Biochemist: A phenylalanine sits among charged residues on a helix of our target, a Schlafen AlbA-2 domain-containing protein from Cytophagales.

The target sequence is: MLSAKKDSEYISLLIMQPEGETLDFKQNISNSEKIAKTLVAFANTSGGKIVIGVSDRKEIIGIDEHEEVFMIERASEKYCQPPVPIYFELYLHENYNYDTEMTEEKYILVVNVPKSSQKHFLLNKKGDLTSYIRIDDRSIPE

The starting minibinder, 77 residues long, is: MKLTKIQQAIVLFASFMRSFALKAAIRDIEENGGSQKELQELKAEKELVDRFIIDFFKEQKIRGFFRLLKEAARRAQ

Modelled complex:
């Protein structure tokens, strides 16, 4: 199991940045095959981070790390050839809610994808292999 | 039989724990050797468990099940 860290400054720094060649934001992972494109693209290009638990408006929504880890690991193991190396960091964001008078705990998962020495491909459900690279904030087939 | 949200959370929690345990067991055989029959049975079970988890996400649209269990346990105190 991952141990959560508290590092509000680091999380703020990440969230203030736009998506780019090495950075992507997701609220949650709903489709392992889709996110595998970004895993492949980061691994083939310069590496990168996927920050999970942040909305399109850059609001910290939070996630259940077990669910997101499962989706990401499945993406690498089932839809990447060869599987893309990944390591995770879990962050705890605390926010006091004056209406409920309780501290709300919200977790953010950072998925680190190192640049790989191997070329990686997306394996789709039909068995086709497609390489992806990261250009600006997009994961593009090549 | 329809499961309550807490019952669904319990089922998902157990399924995730089984999937993680199966991954560890498969890795152990692959790294340290073992029965090829056992390896294939573990892999087959893991895919069944993982498929159930995916289908459950699609059908019930329940996310945050660990948080649901934690809250339920807190209220039971």
């Amino acid at each position: 199991m991952l141990s959560a860290k508290k590092d509000s400054e680091y999380i703020s720094l990440l969230i203030m940045q736009p998506e780019g060649e090495t950075l992507d934001f997701k609220q949650n992972i709903s489709n392992s095959e889709k996110i595998a494109k970004t895993l492949v693209a980061f691994a083939n290009t310069s590496g990168g981070k996927i920050v999970i638990g942040v909305s399109d408006r850059k609001e910290i929504i939070g996630i259940d790390e077990h669910e997101e880890v499962f989706m990401i690991e499945r993406a690498s193991e089932k839809y990447c050839q060869p599987p893309v190396p990944i390591y995770f960091e879990l962050y705890l964001h605390e926010n006091y809610n004056y209406d409920t008078e309780m501290t709300e705990e919200k977790y953010i998962l950072v998925v680190n994808v190192p640049k790989s020495s191997q070329k990686h491909f997306l394996l789709n459900k039909k068995g086709d292999l497609t390489s992806y690279i990261r250009i600006d904030d997009r994961s593009i087939p090549e | 039989m329809k499961l309550t949200k807490i019952q669904q959370a319990i089922v998902l929690f157990a399924s995730f724990m089984r999937s993680f345990a199966l991954k560890a067991a498969i890795r152990d055989i692959e790294e340290n050797g073992g029965s090829q029959k056992e390896l294939q049975e573990l892999k087959a079970e893991k895919e069944l468990v993982d498929r159930f988890i995916i289908d459950f996400f699609k059908e019930q649209k329940i996310r945050g099940f660990f948080r649901l269990l934690k809250e339920a346990a807190r209220r039971a105190q």

How do they meet?

Structural biologist: That residue is the target's Phe70, and the binder's first two helices gather around it. Nearby, the binder's loop and the start of helix 3 meet the target's acidic Asp64, Glu67 and Glu68. All structures and binding effects here are computed, and only experiments could confirm them.

Biochemist: Call the best design so far the reference, and build each candidate on it. What does K23R+F66S do?

Structural biologist: It is predicted to bind more tightly and becomes the reference. In helix 3, Ser66 trades ring packing for side-chain hydrogen bonds to the target's Asp64 and His66, while Arg23 in helix 1 keeps the salt bridges to the target's Glu73 and Glu77. Helix 1 also gains contact with the target's His66 and Phe70. Losing bulk may let the binder settle closer, but neither edit is tested alone.

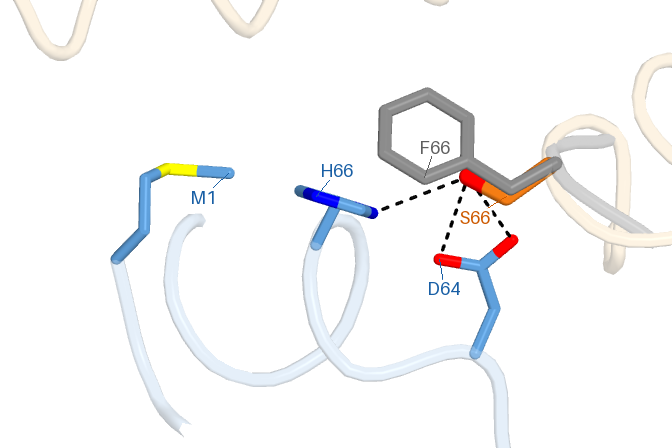
F66S beside target Met1, Asp64 and His66, with the old side chain gray, the new one orange and target residues blue. Throughout, dashed lines are the polar contacts of just the one model drawn; the discussion ignores those that don't recur across predictions.

Biochemist: What about S66T?

Structural biologist: Predicted binding is about the same, so serine stays. Threonine keeps the hydrogen bonds to the target's Asp64 and loses the one to His66, which suggests that bond contributes little.

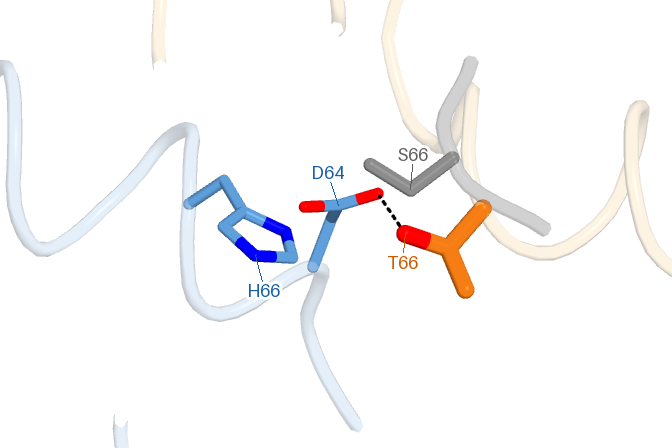
S66T with target Asp64 and His66.

Biochemist: And F16L, in helix 1?

Structural biologist: This candidate is predicted to bind much more tightly and takes over as the reference. Leucine lies against the target's His66, Glu67 and Phe70, just as phenylalanine does, so the contacts alone don't explain the gain. A smaller, more flexible hydrophobic side chain may fit that space better than a rigid ring.

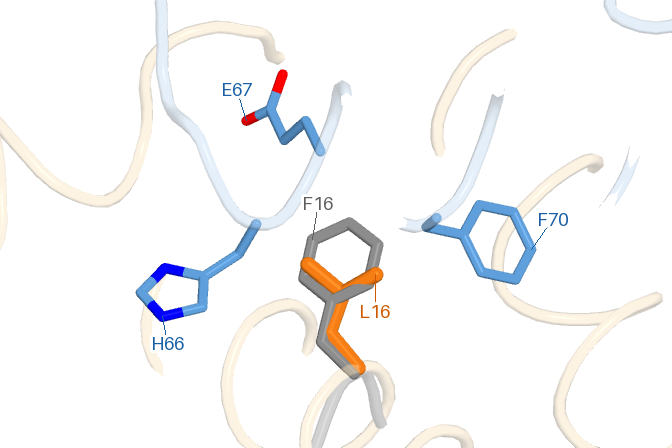
F16L among target His66, Glu67 and Phe70.

Biochemist: How does S66R fare?

Structural biologist: It leaves predicted binding essentially unchanged and is not kept. Arginine retains the backbone hydrogen bond to the target's Asp64 and adds a salt bridge to its Glu65, while the binder's Arg74 reaches the target's Met102. Charge pairs near solvent often gain little over contact with water, which may apply here.

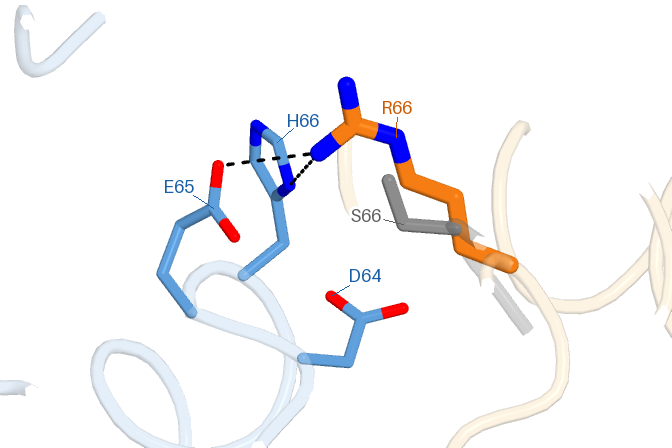
S66R near target Asp64, Glu65 and His66.

Biochemist: What happens with L16G?

Structural biologist: The candidate is predicted to bind far more weakly, so Leu16 remains. The binder can no longer be placed reliably on the target. Glycine has no side chain to fill leucine's space by the target's His66, Glu67 and Phe70, and it tends to destabilize helices; either could be responsible.

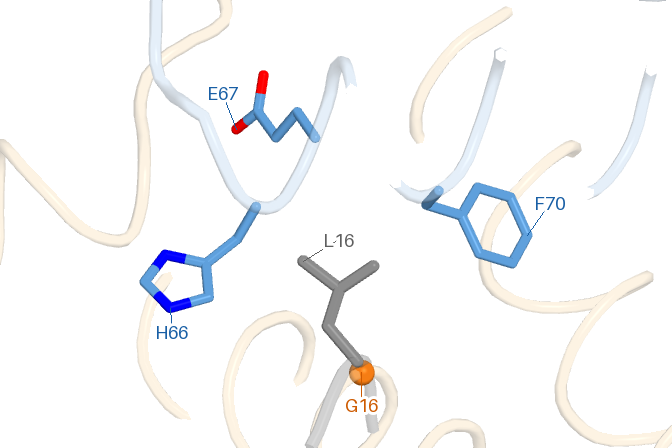
L16G with target His66, Glu67 and Phe70.

Biochemist: And the pair S19N+F57G?

Structural biologist: That is also predicted to bind much more weakly, and the reference stands. Asn19 in helix 1 makes fuller contact with the target's Phe70 than serine does, but Gly57 gives up the helix 2 ring that covers the target's Glu67, Phe70 and Met71. The binder's Arg63 also loses its hydrogen bond to the target's Ile29 and its packing against Glu67. The missing ring is the likelier cause, though the edits aren't separated.

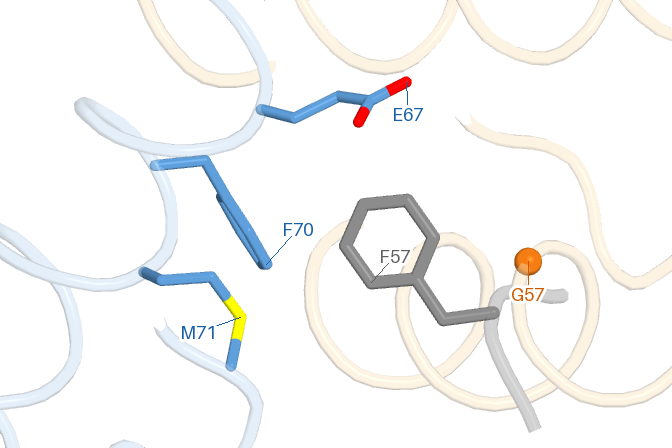
F57G facing target Glu67, Phe70 and Met71.

Biochemist: What comes of R23H+R51D?

Structural biologist: It is predicted to bind more weakly and is set aside. His23 still touches the target's Glu77 but lacks arginine's salt bridges to Glu73 and Glu77. In helix 2, Asp51 removes a positive charge near the target's Arg74 and Lys78, yet finds no lasting partner. Histidine is short and mostly neutral, so the lost attraction plausibly outweighs the relieved repulsion.

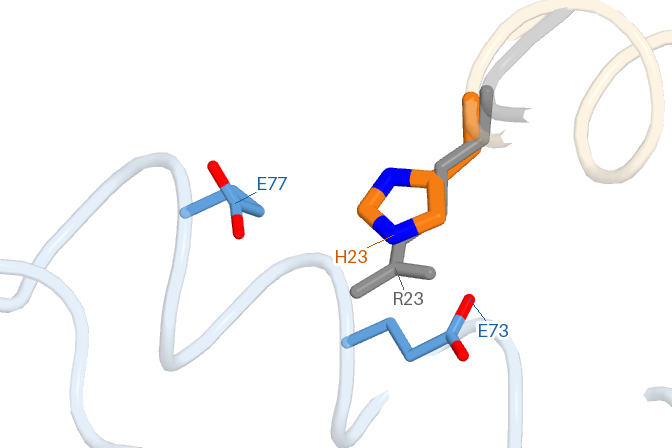
R23H opposite target Glu73 and Glu77.

Biochemist: How about G64Y+K70E?

Structural biologist: The pair is predicted to bind far more weakly, with no dependable arrangement of the complex, and neither edit is kept. In the reference, the loop's Gly64 hydrogen-bonds through its backbone to the target's Glu67, while the binder's Lys70 has no consistent contact. Tyrosine may crowd the turn, and extra negative charge may suit this acidic patch poorly.

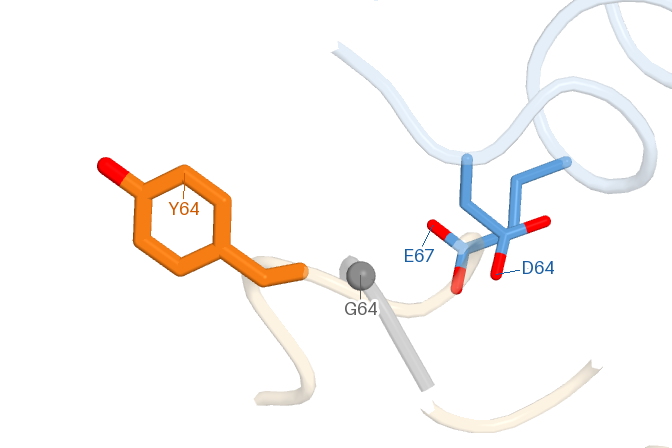
G64Y with target Asp64 and Glu67, the candidate laid onto the reference's pose.

Biochemist: What does I54V do in helix 2?

Structural biologist: Predicted binding hardly moves, and the reference keeps isoleucine. Valine, a carbon shorter, no longer reaches the target's Met71 but still meets Phe70 and Arg74, which apparently suffices.

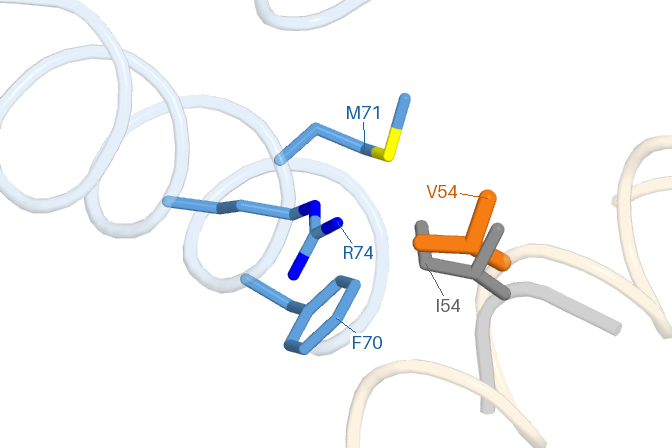
I54V beside target Phe70, Met71 and Arg74.

Biochemist: And D50V+R63N+S66Y together?

Structural biologist: This one is predicted to bind much more weakly and is dropped. The binder shifts to a different pose: position 50 in helix 2 moves from the target's Phe70 to its Asp64, and Tyr66 lies against the target's Leu2, Val69 and Phe88. Asn63 loses arginine's salt bridges to the target's Glu67 and Glu68 and its hydrogen bond to the Ile29 backbone. Those links may help fix the orientation.

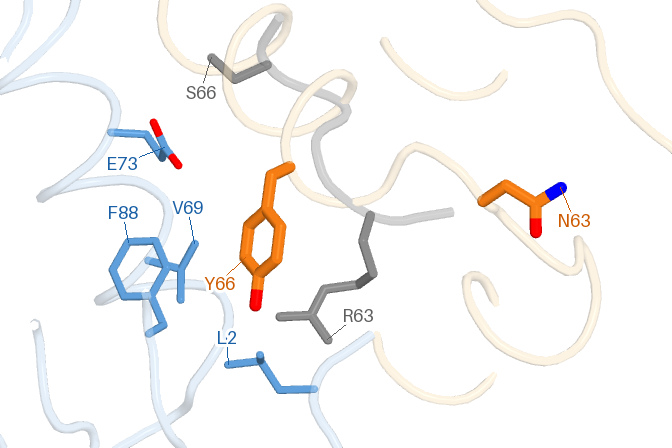
S66Y and R63N with target Leu2, Val69, Glu73 and Phe88, the reference binder laid onto the new pose.

Biochemist: Where does F20I+R63Y+K70R land?

Structural biologist: It is predicted to bind far more weakly, so the reference holds. The new placement is too uncertain to read contacts from. The edits remove Phe20's ring, which rests on the target's His66, Val69 and Phe70, and Arg63's charge beside the target's glutamates. Either loss seems more consequential than the conservative swap at binder position 70.

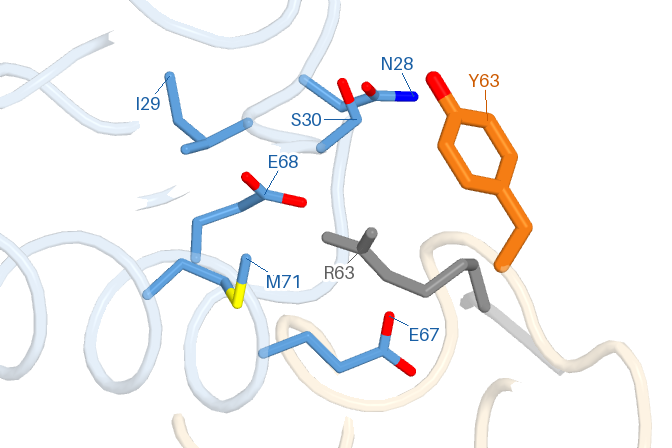
R63Y near target Ile29, Glu67 and Glu68, the candidate superimposed on the reference's pose.

Biochemist: What about I54W?

Structural biologist: With tryptophan, the candidate is predicted to bind much more weakly, and Ile54 stays. The new ring touches the target's Met71 and Arg74 but loses Phe70. Since valine keeps Phe70 and is tolerated, this position seems to need a compact hydrophobic group that fits against that residue.

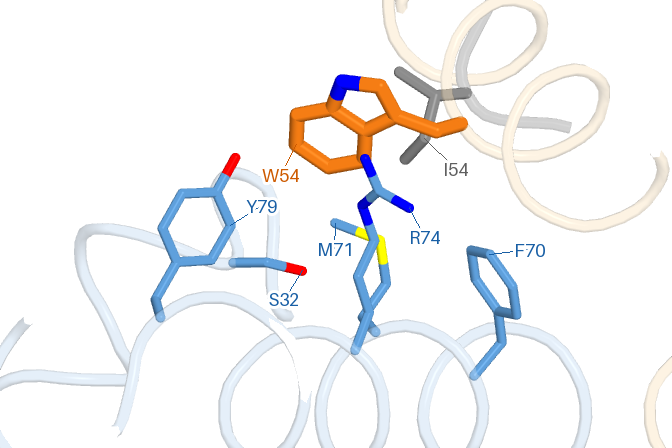
I54W among target Ser32, Phe70, Met71, Arg74 and Tyr79.

Biochemist: And I54Q+S66K?

Structural biologist: That candidate is predicted to bind far more weakly and goes no further. No trustworthy complex emerges, but glutamine would put a polar amide where isoleucine meets the target's Phe70 and Met71. Binder position 66 accepts arginine, so lysine is the less likely culprit.

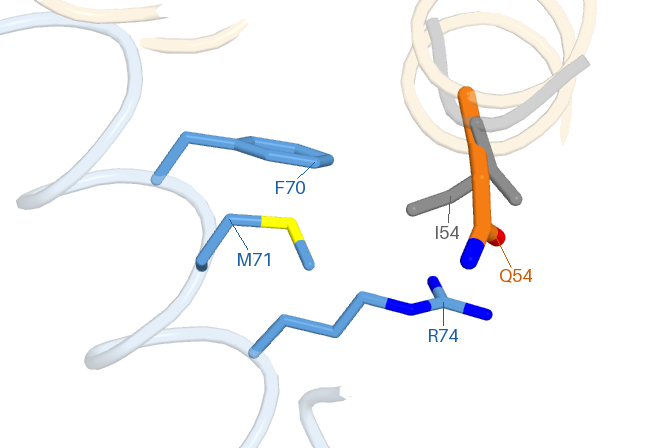
I54Q with target Phe70, Met71 and Arg74, the candidate placed in the reference's pose.

Biochemist: How does R23K+R51D+F65A compare?

Structural biologist: It is predicted to bind more tightly, and all three edits enter the reference. Lys23 preserves the salt bridges to the target's Glu73 and Glu77, and Asp51 turns a like-charge encounter with the target's Arg74 into a salt bridge. Ala65, at the start of helix 3, keeps the backbone hydrogen bond to the target's Glu67 and adds another to Asp64. The credit can't be divided, and R51D also appears in the unsuccessful His23 candidate, so its value may depend on context.

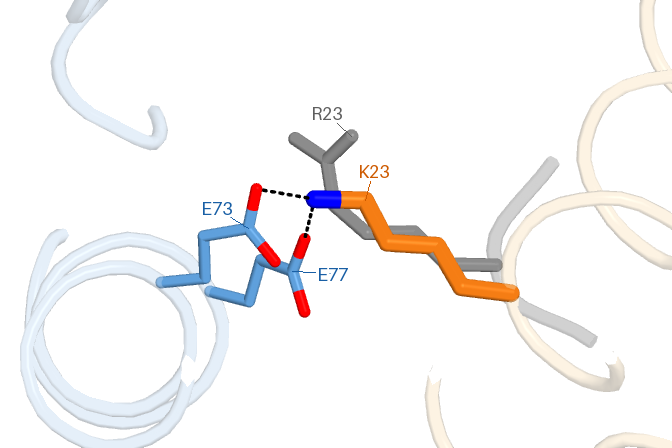
R23K opposite target Glu73 and Glu77.

Biochemist: From there, what does A65R do?

Structural biologist: The candidate is predicted to bind more weakly, so alanine is retained. Binder positions 65 and 66 lose their backbone hydrogen bonds to the target's Asp64, and Asp51 loses its salt bridge. New contacts, including binder Arg67 to target Asp64 and binder Arg74 to target Glu105, apparently don't compensate. A long side chain may disturb how helix 3 sits.

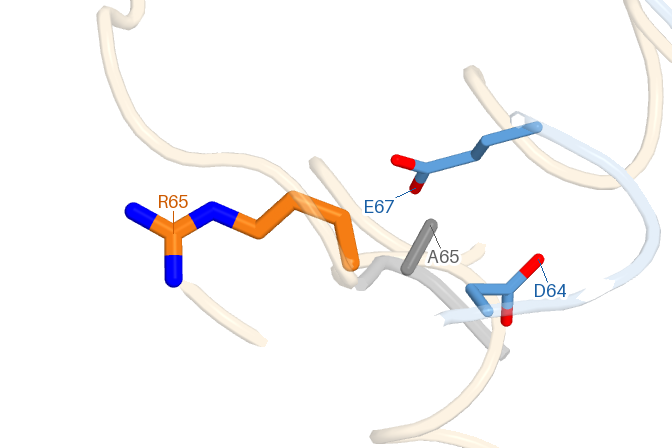
A65R beside target Asp64 and Glu67.

Biochemist: And S19G+D50N+R63K?

Structural biologist: It is predicted to bind much more weakly and is not adopted. Gly19 loses only a glancing contact with the target's Phe70, and Asn50 still rests against that ring. Lys63, however, merely grazes the target's Glu67, without arginine's salt bridges or its bond to Ile29. A new bridge from binder Lys46 to target Glu77 doesn't rescue it. Arginine's branched guanidinium group probably matters beyond its charge, although glycine could also loosen helix 1.

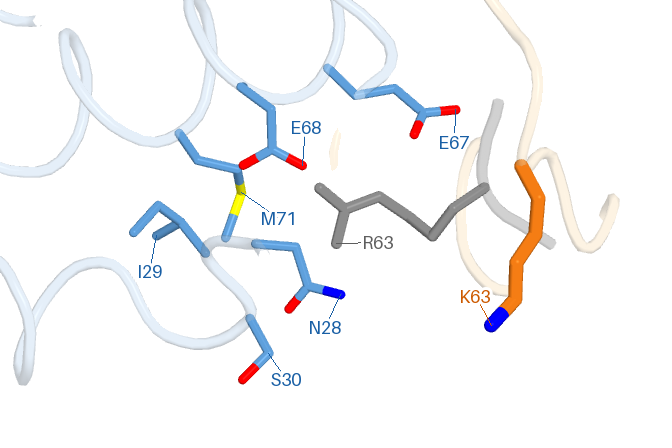
R63K near target Ile29, Glu67 and Glu68.

Biochemist: What is the effect of F20Y?

Structural biologist: Predicted binding is comparable, and Phe20 stays in helix 1. Tyrosine keeps the ring contacts with the target's His66, Val69 and Phe70 and adds hydrogen bonds to the backbone of His66 and Phe70. These may only repay the cost of taking its hydroxyl out of water.

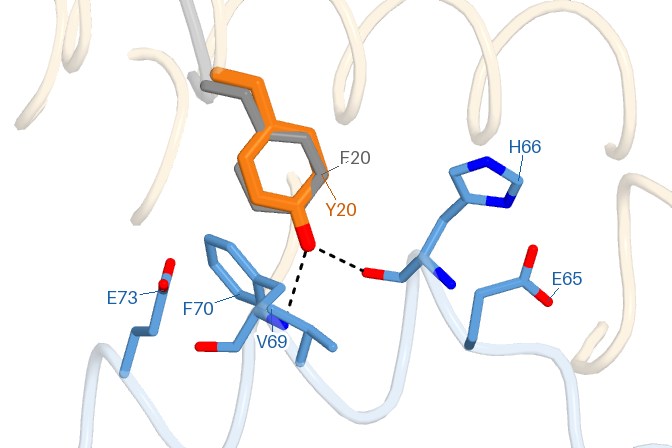
F20Y with target Glu65, His66, Val69, Phe70 and Glu73.

Biochemist: How about I53L+I54D+A65R?

Structural biologist: This combination is predicted to bind far more weakly, leaving the reference in place. Leu53 still meets the target's Phe70, but Asp54 abandons Phe70 and Met71 while forming a salt bridge with the target's Arg74. Binder positions 65 and 66 also lose their backbone bonds to the target. New charge pairs seem a poor substitute for hydrophobic packing here, though A65R is already unfavorable alone.

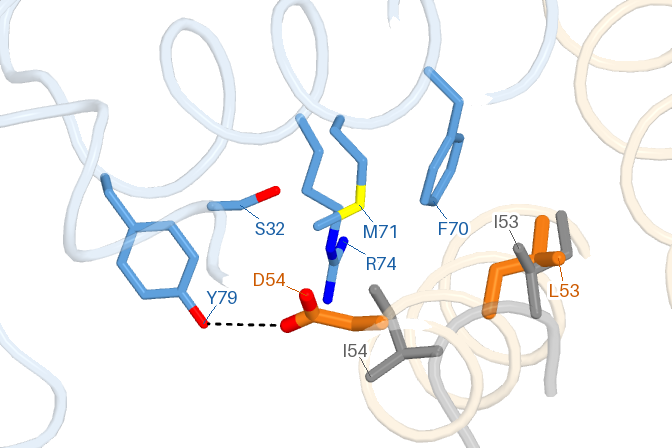
I54D and I53L around target Phe70, Met71 and Arg74.

Biochemist: And L16E+D50Y+R63V?

Structural biologist: It is predicted to bind much more weakly and is discarded, with no convincing placement on the target. Glu16 would bring negative charge into leucine's spot beside the target's Glu67, Tyr50 would add bulk by its Phe70, and Val63 cannot form arginine's salt bridges. Any of these could contribute.

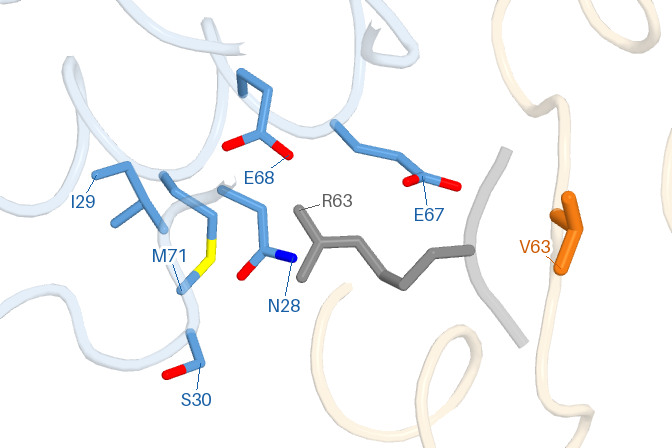
R63V near target Ile29, Glu67 and Glu68, the candidate overlaid on the reference's pose.

Biochemist: Which design comes out best overall?

Structural biologist: The current reference, which differs from the start by F16L+R51D+F65A+F66S. It is predicted to bind far more tightly than the start, and its interface is modelled with confidence.

Its sequence is: MKLTKIQQAIVLFASLMRSFALKAAIRDIEENGGSQKELQELKAEKELVDDFIIDFFKEQKIRGASRLLKEAARRAQ

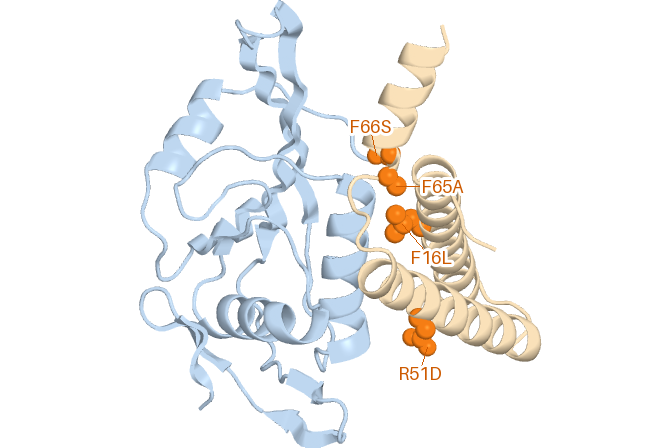
The whole final complex, with the target pale blue, the binder pale orange and side chains that differ from the start as orange spheres.

Biochemist: So what does this target want from a binder?

Structural biologist: The predictions favor a closely fitted hydrophobic surface around the target's Phe70, made from the binder's Leu16, Phe20, Ile53, Ile54 and Phe57. Size matters: leucine is preferred to phenylalanine or glycine at 16, and isoleucine or valine to tryptophan at 54, while 20 takes phenylalanine or tyrosine.

Around that core they favor complementary charge: Arg63 for the target's Glu67 and Glu68, lysine or arginine at 23 for its Glu73 and Glu77, and Asp51 for its Arg74. Those preferences are less certain because they come from combined edits. The binder's small Gly64 and Ala65 appear to suit backbone bonding to the target's Asp64 and Glu67, while binder position 66 accepts serine, threonine or arginine.

The predictions argue against hollowing out the core with glycine, putting polar groups at 16 or 54, crowding 64 or 65, and replacing Arg63, even with lysine. An extra hydrogen bond or salt bridge is no guarantee of tighter predicted binding, especially if it costs the fit around the target's Phe70.